The starting design was a 114-residue nanobody (VHH), modelled against strands and adjoining loops of an Rhs element Vgr protein from Cytophagales.

Target sequence: MEVGPGSTLILSEQAKKKPALYIGPGAQLVVKKGGTLELQPHTKVTIAGQLIVEEGAHFDRSPLAEVQQLGTDKLRAK

Starting design: QVQLQESGGGLVQAGGSLRLSCAASGSGRRIFSMGWYRQAPGKQREFVAISARSVTEYAGSVKGRFTISRDNAKNTVYLQMNSLEPEDTAVYYCNVNQNNREYWGQGTQVTVSA

Predicted complex (target, then binder):
Amino acid sequence: MEVGPGSTLILSEQAKKKPALYIGPGAQLVVKKGGTLELQPHTKVTIAGQLIVEEGAHFDRSPLAEVQQLGTDKLRAK
Amino acid sequence: QVQLQESGGGLVQAGGSLRLSCAASGSGRRIFSMGWYRQAPGKQREFVAISARSVTEYAGSVKGRFTISRDNAKNTVYLQMNSLEPEDTAVYYCNVNQNNREYWGQGTQVTVSA
């Protein structure tokens, strides 16, 4: 799954504290150059696979958002 | 890369008002998240207010008395503090979040006398 150039994926708080995004084991989300992933306040993202933010991509996360990593090395910039 | 310049702190009597400003420079994009935290002596830094895109949120202790606003053309965030109380005494910090990076100002002292 990719967020391509000029695209913005906006994630917001979900009911019952469910994650707005779950990246399962062996899955990945790639934010490509010129793409943006945005986490609004109180958004939960759970990463058991990989979140890849390429050089020139943007990862805008609120300090009130929660990024939960399951295992090791699940969030990286390139 | 983002530099923050805070201003507006000072000494005020209880019931009074102050307005804090924080200007961000060095970003080529509109700033995603701008907000305010505070830290009283001997206490942990605590959340005060945030403006992130169209979302505005306040700590319960300041809701109704404080108003956050921003001028996106100037990348400047403001905190209007009304009905100040001695327990609002703290160093107030501007906080900016952009592109998975967090930036803090140097802090500005707000002192509310009884």

All structures and outcomes were computed rather than measured, and real binding may differ. Residues were numbered sequentially along each chain, not by an antibody scheme.

In CDR1, R29 engaged target H58 and D60, and F32 lay across target E38, D60, R61 and S62. CDR2 covered the target's P41 and H42, with its R53 pairing with target E38. In CDR3, N99 and N100 hydrogen-bonded to the target backbone at F59. Binder F47, I50 and N97 together covered target P63 and L64. Each new design was made from, and compared with, the best so far, termed the reference.

## Design 1: F32L

Binder F32 rested against target E38, D60, R61 and S62. With leucine there, the nanobody was predicted to bind far worse. No reliable complex emerged; leucine probably could not cover this broad patch as the flat ring had.

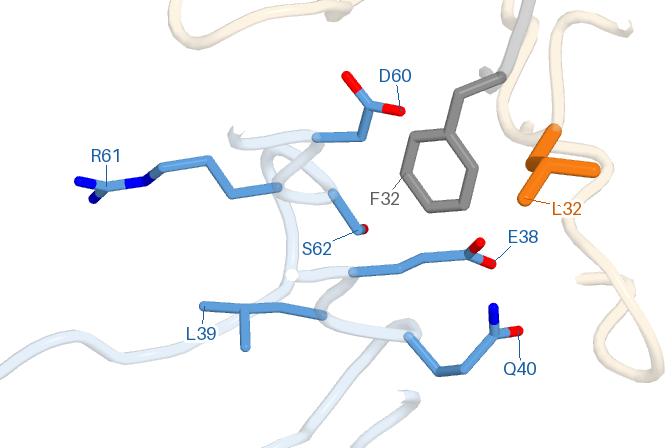
F32L beside target E38, D60, R61 and S62, with the old side chain gray, the new one orange and target residues blue. Only one of the repeated predictions is pictured each time, with dashes for its possible hydrogen bonds; a bond that most other predictions lack is treated as absent in the text.

## Design 2: N100H

Binder N100 lay against target F59, their backbones joined by a hydrogen bond. Versus the reference, the N100H variant was probably the weaker binder. Its placement was uncertain. Histidine offers the same backbone groups, so the side chain's fit was the likelier problem.

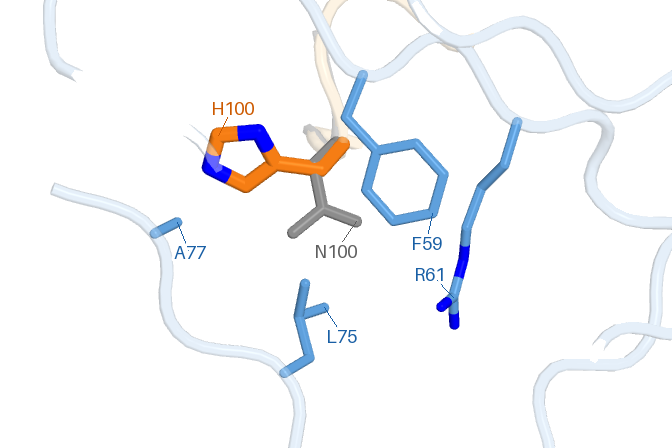
N100H with target F59, R61, L75 and A77.

## Design 3: V55I

Binder V55 touched target P41. With isoleucine in its place, predicted affinity stayed about level, and the reference was kept. I55 met the same proline, and its extra methyl group apparently added little.

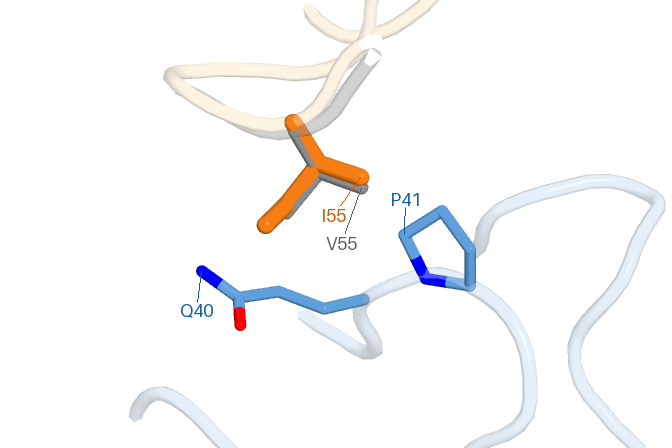
V55I beside target Q40 and P41.

## Design 4: A52I+E57D+N97L

Binder A52 touched target P41, E57 hydrogen-bonded to target H42, and N97 rested on target P63. When all three were replaced, the nanobody was expected to bind far worse. It found no dependable position. Added bulk near the prolines or a shorter reach toward H42 could have been responsible.

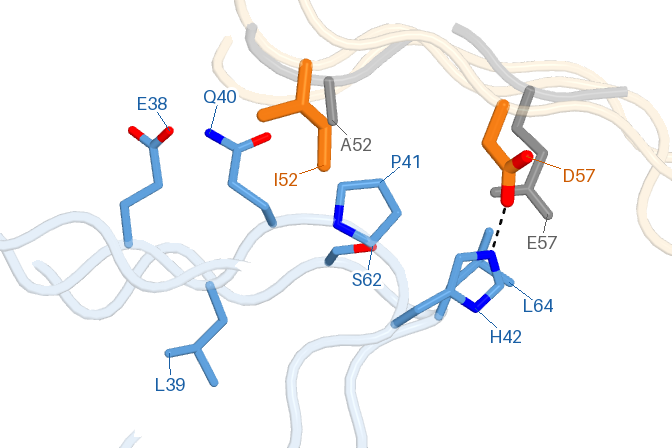
E57D and A52I near target P41, H42, S62 and L64.

## Design 5: R53Y+V55I+N100L

Binder R53 touched target I10 and formed a salt bridge with target E38, while V55 and N100 met target P41 and F59, respectively. This variant was predicted to be a much weaker binder than the reference. Its contacts could not be established. V55I alone had been neutral, so suspicion fell on the lost positive charge or on N100L.

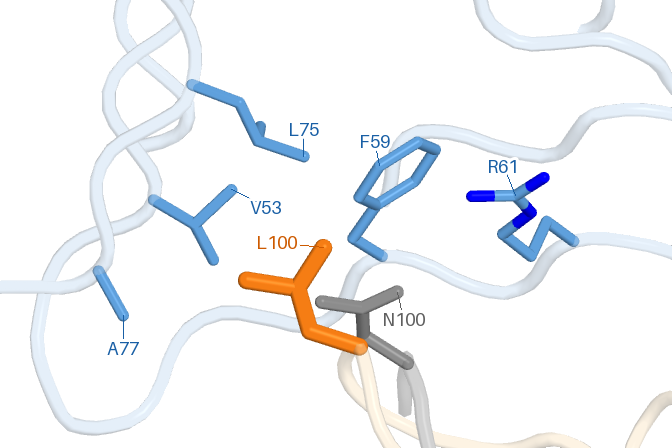
N100L among target V53, F59, R61, L75 and A77.

## Design 6: R29S+V55W+N99L

Binder R29 engaged target H58 and D60, V55 touched target P41, and N99 contacted the target strand from H58 to D60. After these replacements, computed affinity fell sharply. No convincing arrangement was found. Losing polar groups that faced the strand was a plausible cause, as was the bulk of tryptophan.

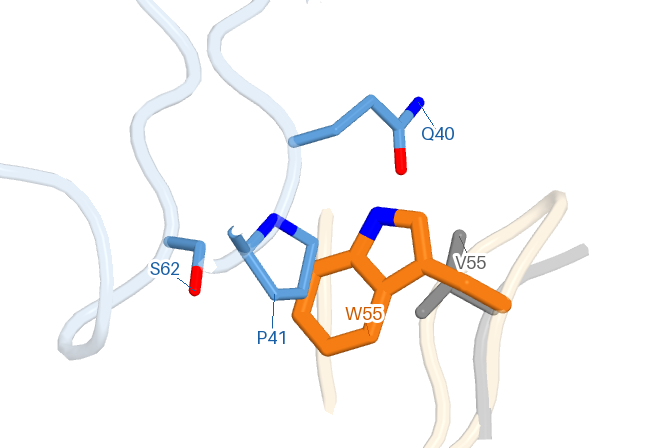
V55W laid onto the earlier design's pose, near target Q40, P41 and S62.

## Design 7: F32W+V55A+N100D

Binder F32 covered the patch around target D60, V55 met target P41, and N100 paired with target F59. With these replacements made, the nanobody was predicted to bind far worse. The complex was poorly defined. Tryptophan may have been too large for the patch, but its effect was not isolated.

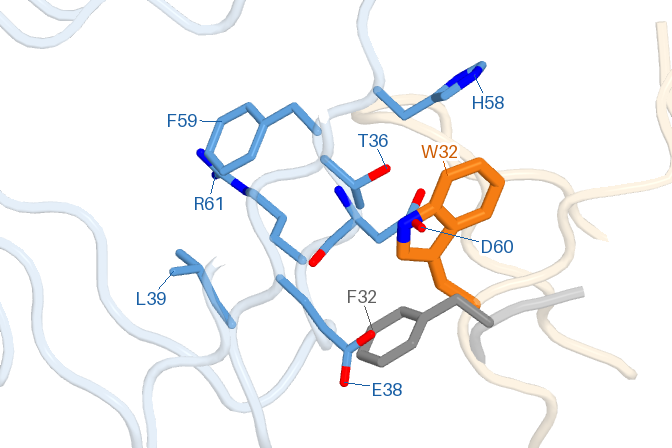
F32W laid onto the earlier design's pose, near target E38, H58, D60 and R61.

## Design 8: A52E

Binder A52, in CDR2, contacted only target P41. Against the reference, A52E was predicted to be the stronger binder, and it was carried forward. E52 kept that contact and also reached target S62, touching it and forming a hydrogen bond, although binder R53 left target I10. The longer side chain probably helped by spanning the two target loops and giving the serine a polar partner.

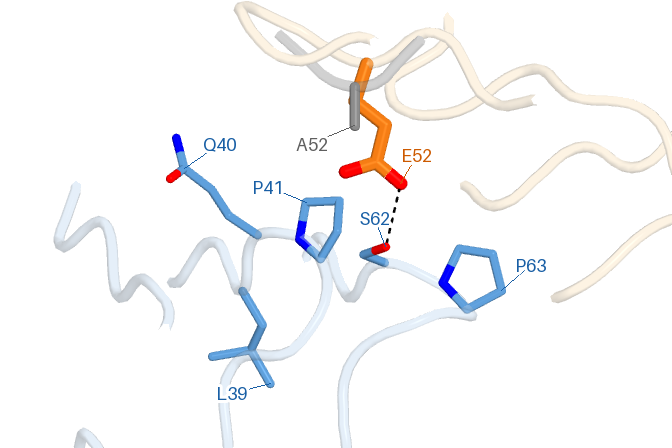
A52E with target Q40, P41, S62 and P63.

## Design 9: S33A

Binder S33, in CDR1, only grazed target P63. On its replacement by alanine, predicted affinity increased, and S33A joined A52E in the reference. A33 remained marginal to the interface, but binder R53 gained a salt bridge to target D60, while binder I50 lost target L64. The benefit may have been indirect, through a small shift in how the loops sat.

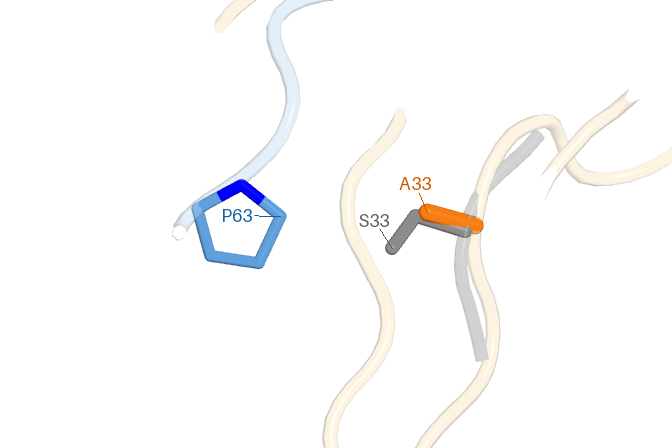
S33A beside target P63.

## Design 10: E52D

Binder E52 spanned target P41 and S62. Once it was shortened to aspartate, the nanobody was expected to bind far worse. D52 still touched P41 and hydrogen-bonded to S62, but no longer packed against the serine. Binder F32 lost target E38, D60 and R61, while new contacts formed around target P63 and L64. The shorter side chain may have tilted the nanobody away from the F32 patch.

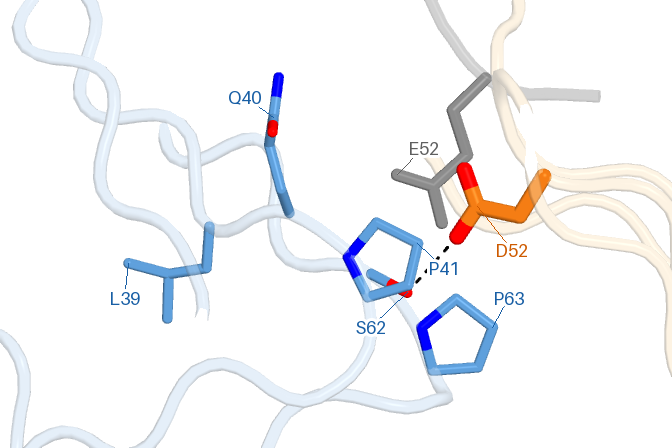
E52D with target Q40, P41, S62 and P63.

## Design 11: F32L+R53L+N95G

Binder F32 lay on target E38, D60 and R61, R53 paired with both of those acids, and N95 grazed target P63. Relative to the reference, this variant was predicted to be by far the weaker binder. It could not be placed reliably. F32L had already been costly alone, and removing the arginine's charge probably added to the damage.

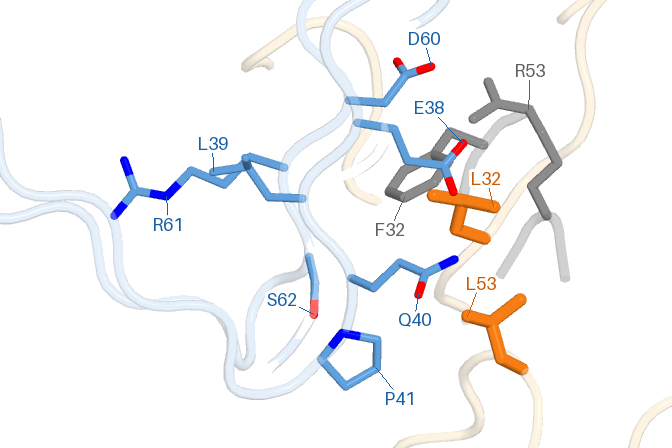
F32L and R53L near target E38, D60 and R61.

## Design 12: R53S+E57L+N95L

Binder R53 formed salt bridges with target E38 and D60, E57 hydrogen-bonded to target H42, and N95 skimmed target P63. Following these replacements, modelled affinity dropped steeply. No trustworthy geometry resulted. Neither S53 nor L57 could offer the former charge, a likely cause that could not be separated from N95L.

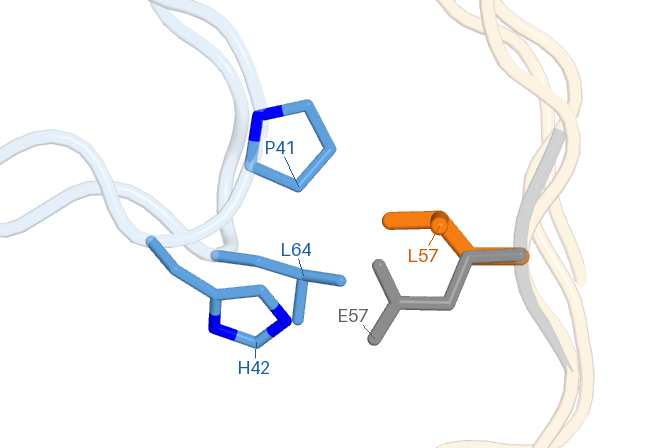
E57L laid onto the earlier design's pose, near target P41, H42 and L64.

## Design 13: V55L

In the reference, binder V55 now touched both target Q40 and P41. With leucine substituted, the nanobody was predicted to bind worse. L55 kept Q40 but lost P41, while binder E57 gained target L64. Valine and isoleucine, which branch nearer the backbone, had both met the proline, suggesting that shape mattered more than hydrophobicity.

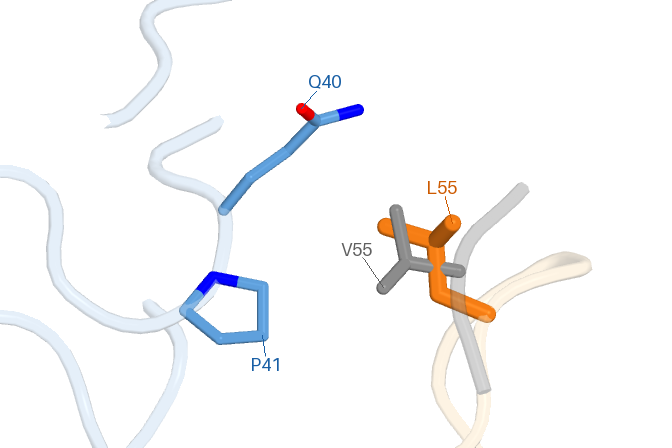
V55L beside target Q40 and P41.

## Design 14: N97H

Binder N97, in CDR3, rested on target P63. Compared with the reference, N97H was expected to be a much weaker binder. H97 still met P63, and binder E57 gained target L64, so the contacts did not explain the loss.

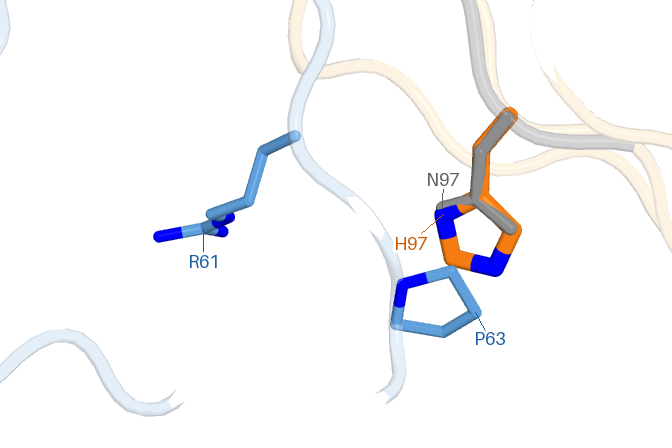
N97H beside target R61 and P63.

## Design 15: N99S

Binder N99 hydrogen-bonded through its side chain to the target F59 backbone, and through its backbone to target D60. With the change to serine, predicted affinity decreased. S99 kept the D60 bond but exchanged F59 for a hydrogen bond to target H58. Serine was probably too short to reach the strand's backbone as the amide had.

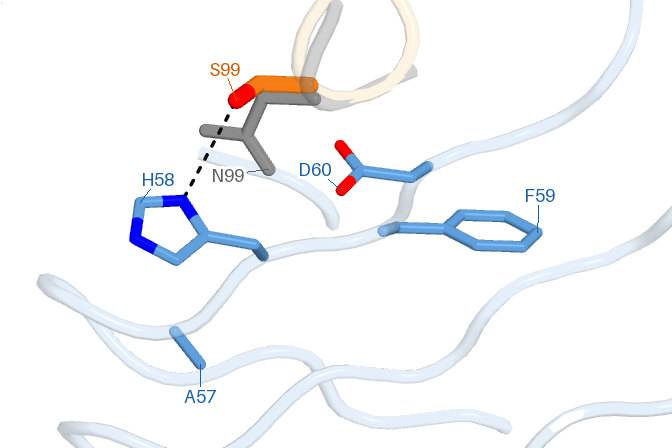
N99S along target A57, H58, F59 and D60.

## Design 16: N99L

Binder N99, bonded to target F59 and D60, was next replaced by the similarly sized leucine. With this replacement, the nanobody was expected to bind far worse. L99 only brushed target A57, F59 and K78. Binder N100 lost its backbone bond to F59, and binder R29 lost its packing against target H58 and its salt bridge to D60, which binder R30 took up. The amide had probably helped hold CDR3 along the strand.

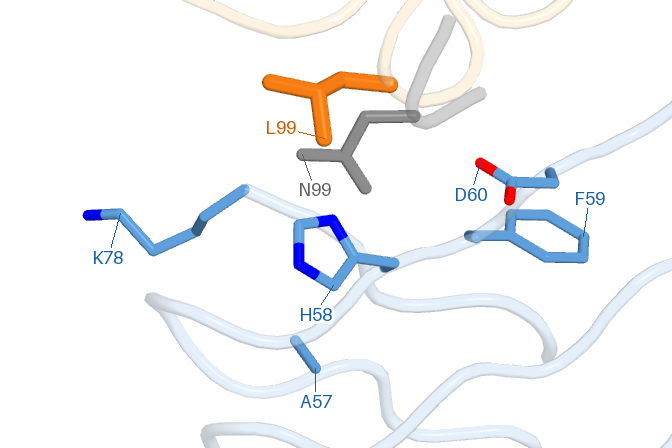
N99L near target A57, H58, F59, D60 and K78.

## Design 17: G28D+V55R+Q98D

Binder G28 and Q98 had no persistent target contact, and V55 touched target Q40 and P41. Versus the reference, this variant was predicted to be the stronger binder, and all three replacements were kept. R55 retained both contacts and added a hydrogen bond to Q40. Binder E57 moved its packing from target H42 to P41, and binder N99 regained target H58. Binder D28 made no lasting contact, and D98 sat near the like charge of target D60. Arginine, with its aliphatic stem and polar tip, was a plausible source of the gain, but it was not tested alone.

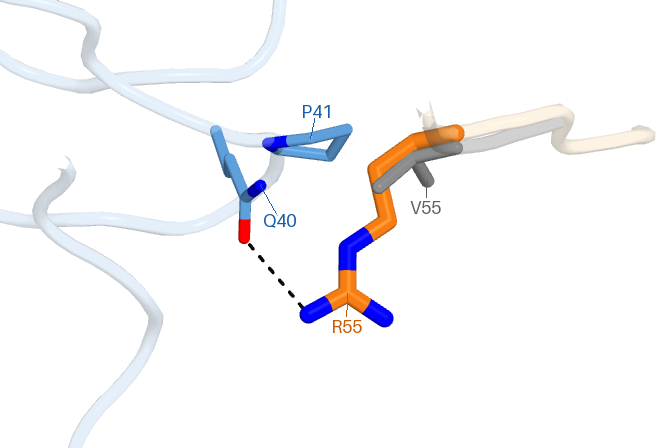
V55R beside target Q40 and P41.

## The resulting design and the target's preferences

Design 17 was the best overall. It carried G28D+S33A+A52E+V55R+Q98D and was predicted to bind far better than the starting design, with a confidently modelled interface.

Final sequence: QVQLQESGGGLVQAGGSLRLSCAASGSDRRIFAMGWYRQAPGKQREFVAISERSRTEYAGSVKGRFTISRDNAKNTVYLQMNSLEPEDTAVYYCNVNDNNREYWGQGTQVTVSA

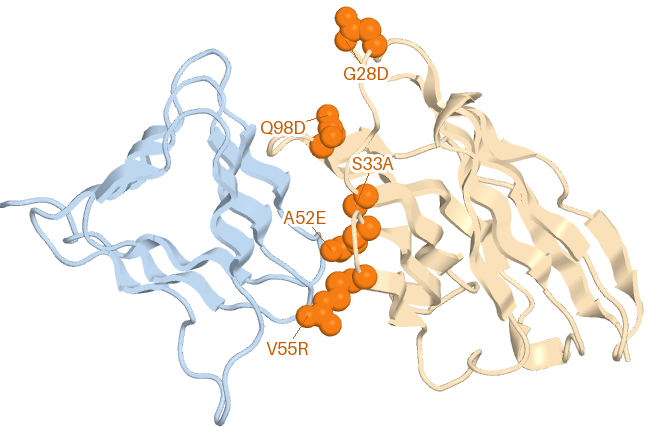
The whole final complex, with the target pale blue, the binder pale orange and side chains that differ from the start as orange spheres.

The predictions favored a binder that held the target's H58 to R61 strand and both neighboring loops. At the acidic E38 and D60 patch, they favored phenylalanine at binder position 32, with arginine at 53 supplying salt bridges and alanine preferred to serine at 33. Along the strand, asparagines at 99 and 100 bonded to the target backbone, supported by binder R29 on target H58. At the loops, they favored glutamate at 52 to span target P41 and S62, and asparagine at 97 on target P63. Position 55 suited side chains that kept contact with P41, and binder E57 provided a hydrogen bond to target H42. The roles of R29, R53 and E57 were inferred from contacts and combined replacements only.

The predictions disfavored leucine at 32, 55 or 99, histidine at 97 or 100, aspartate at 52 and serine at 99. Keeping a residue's charge, size or hydrophobicity was not enough: this target appeared to want side chains with the reach, shape and polar groups to meet particular partners.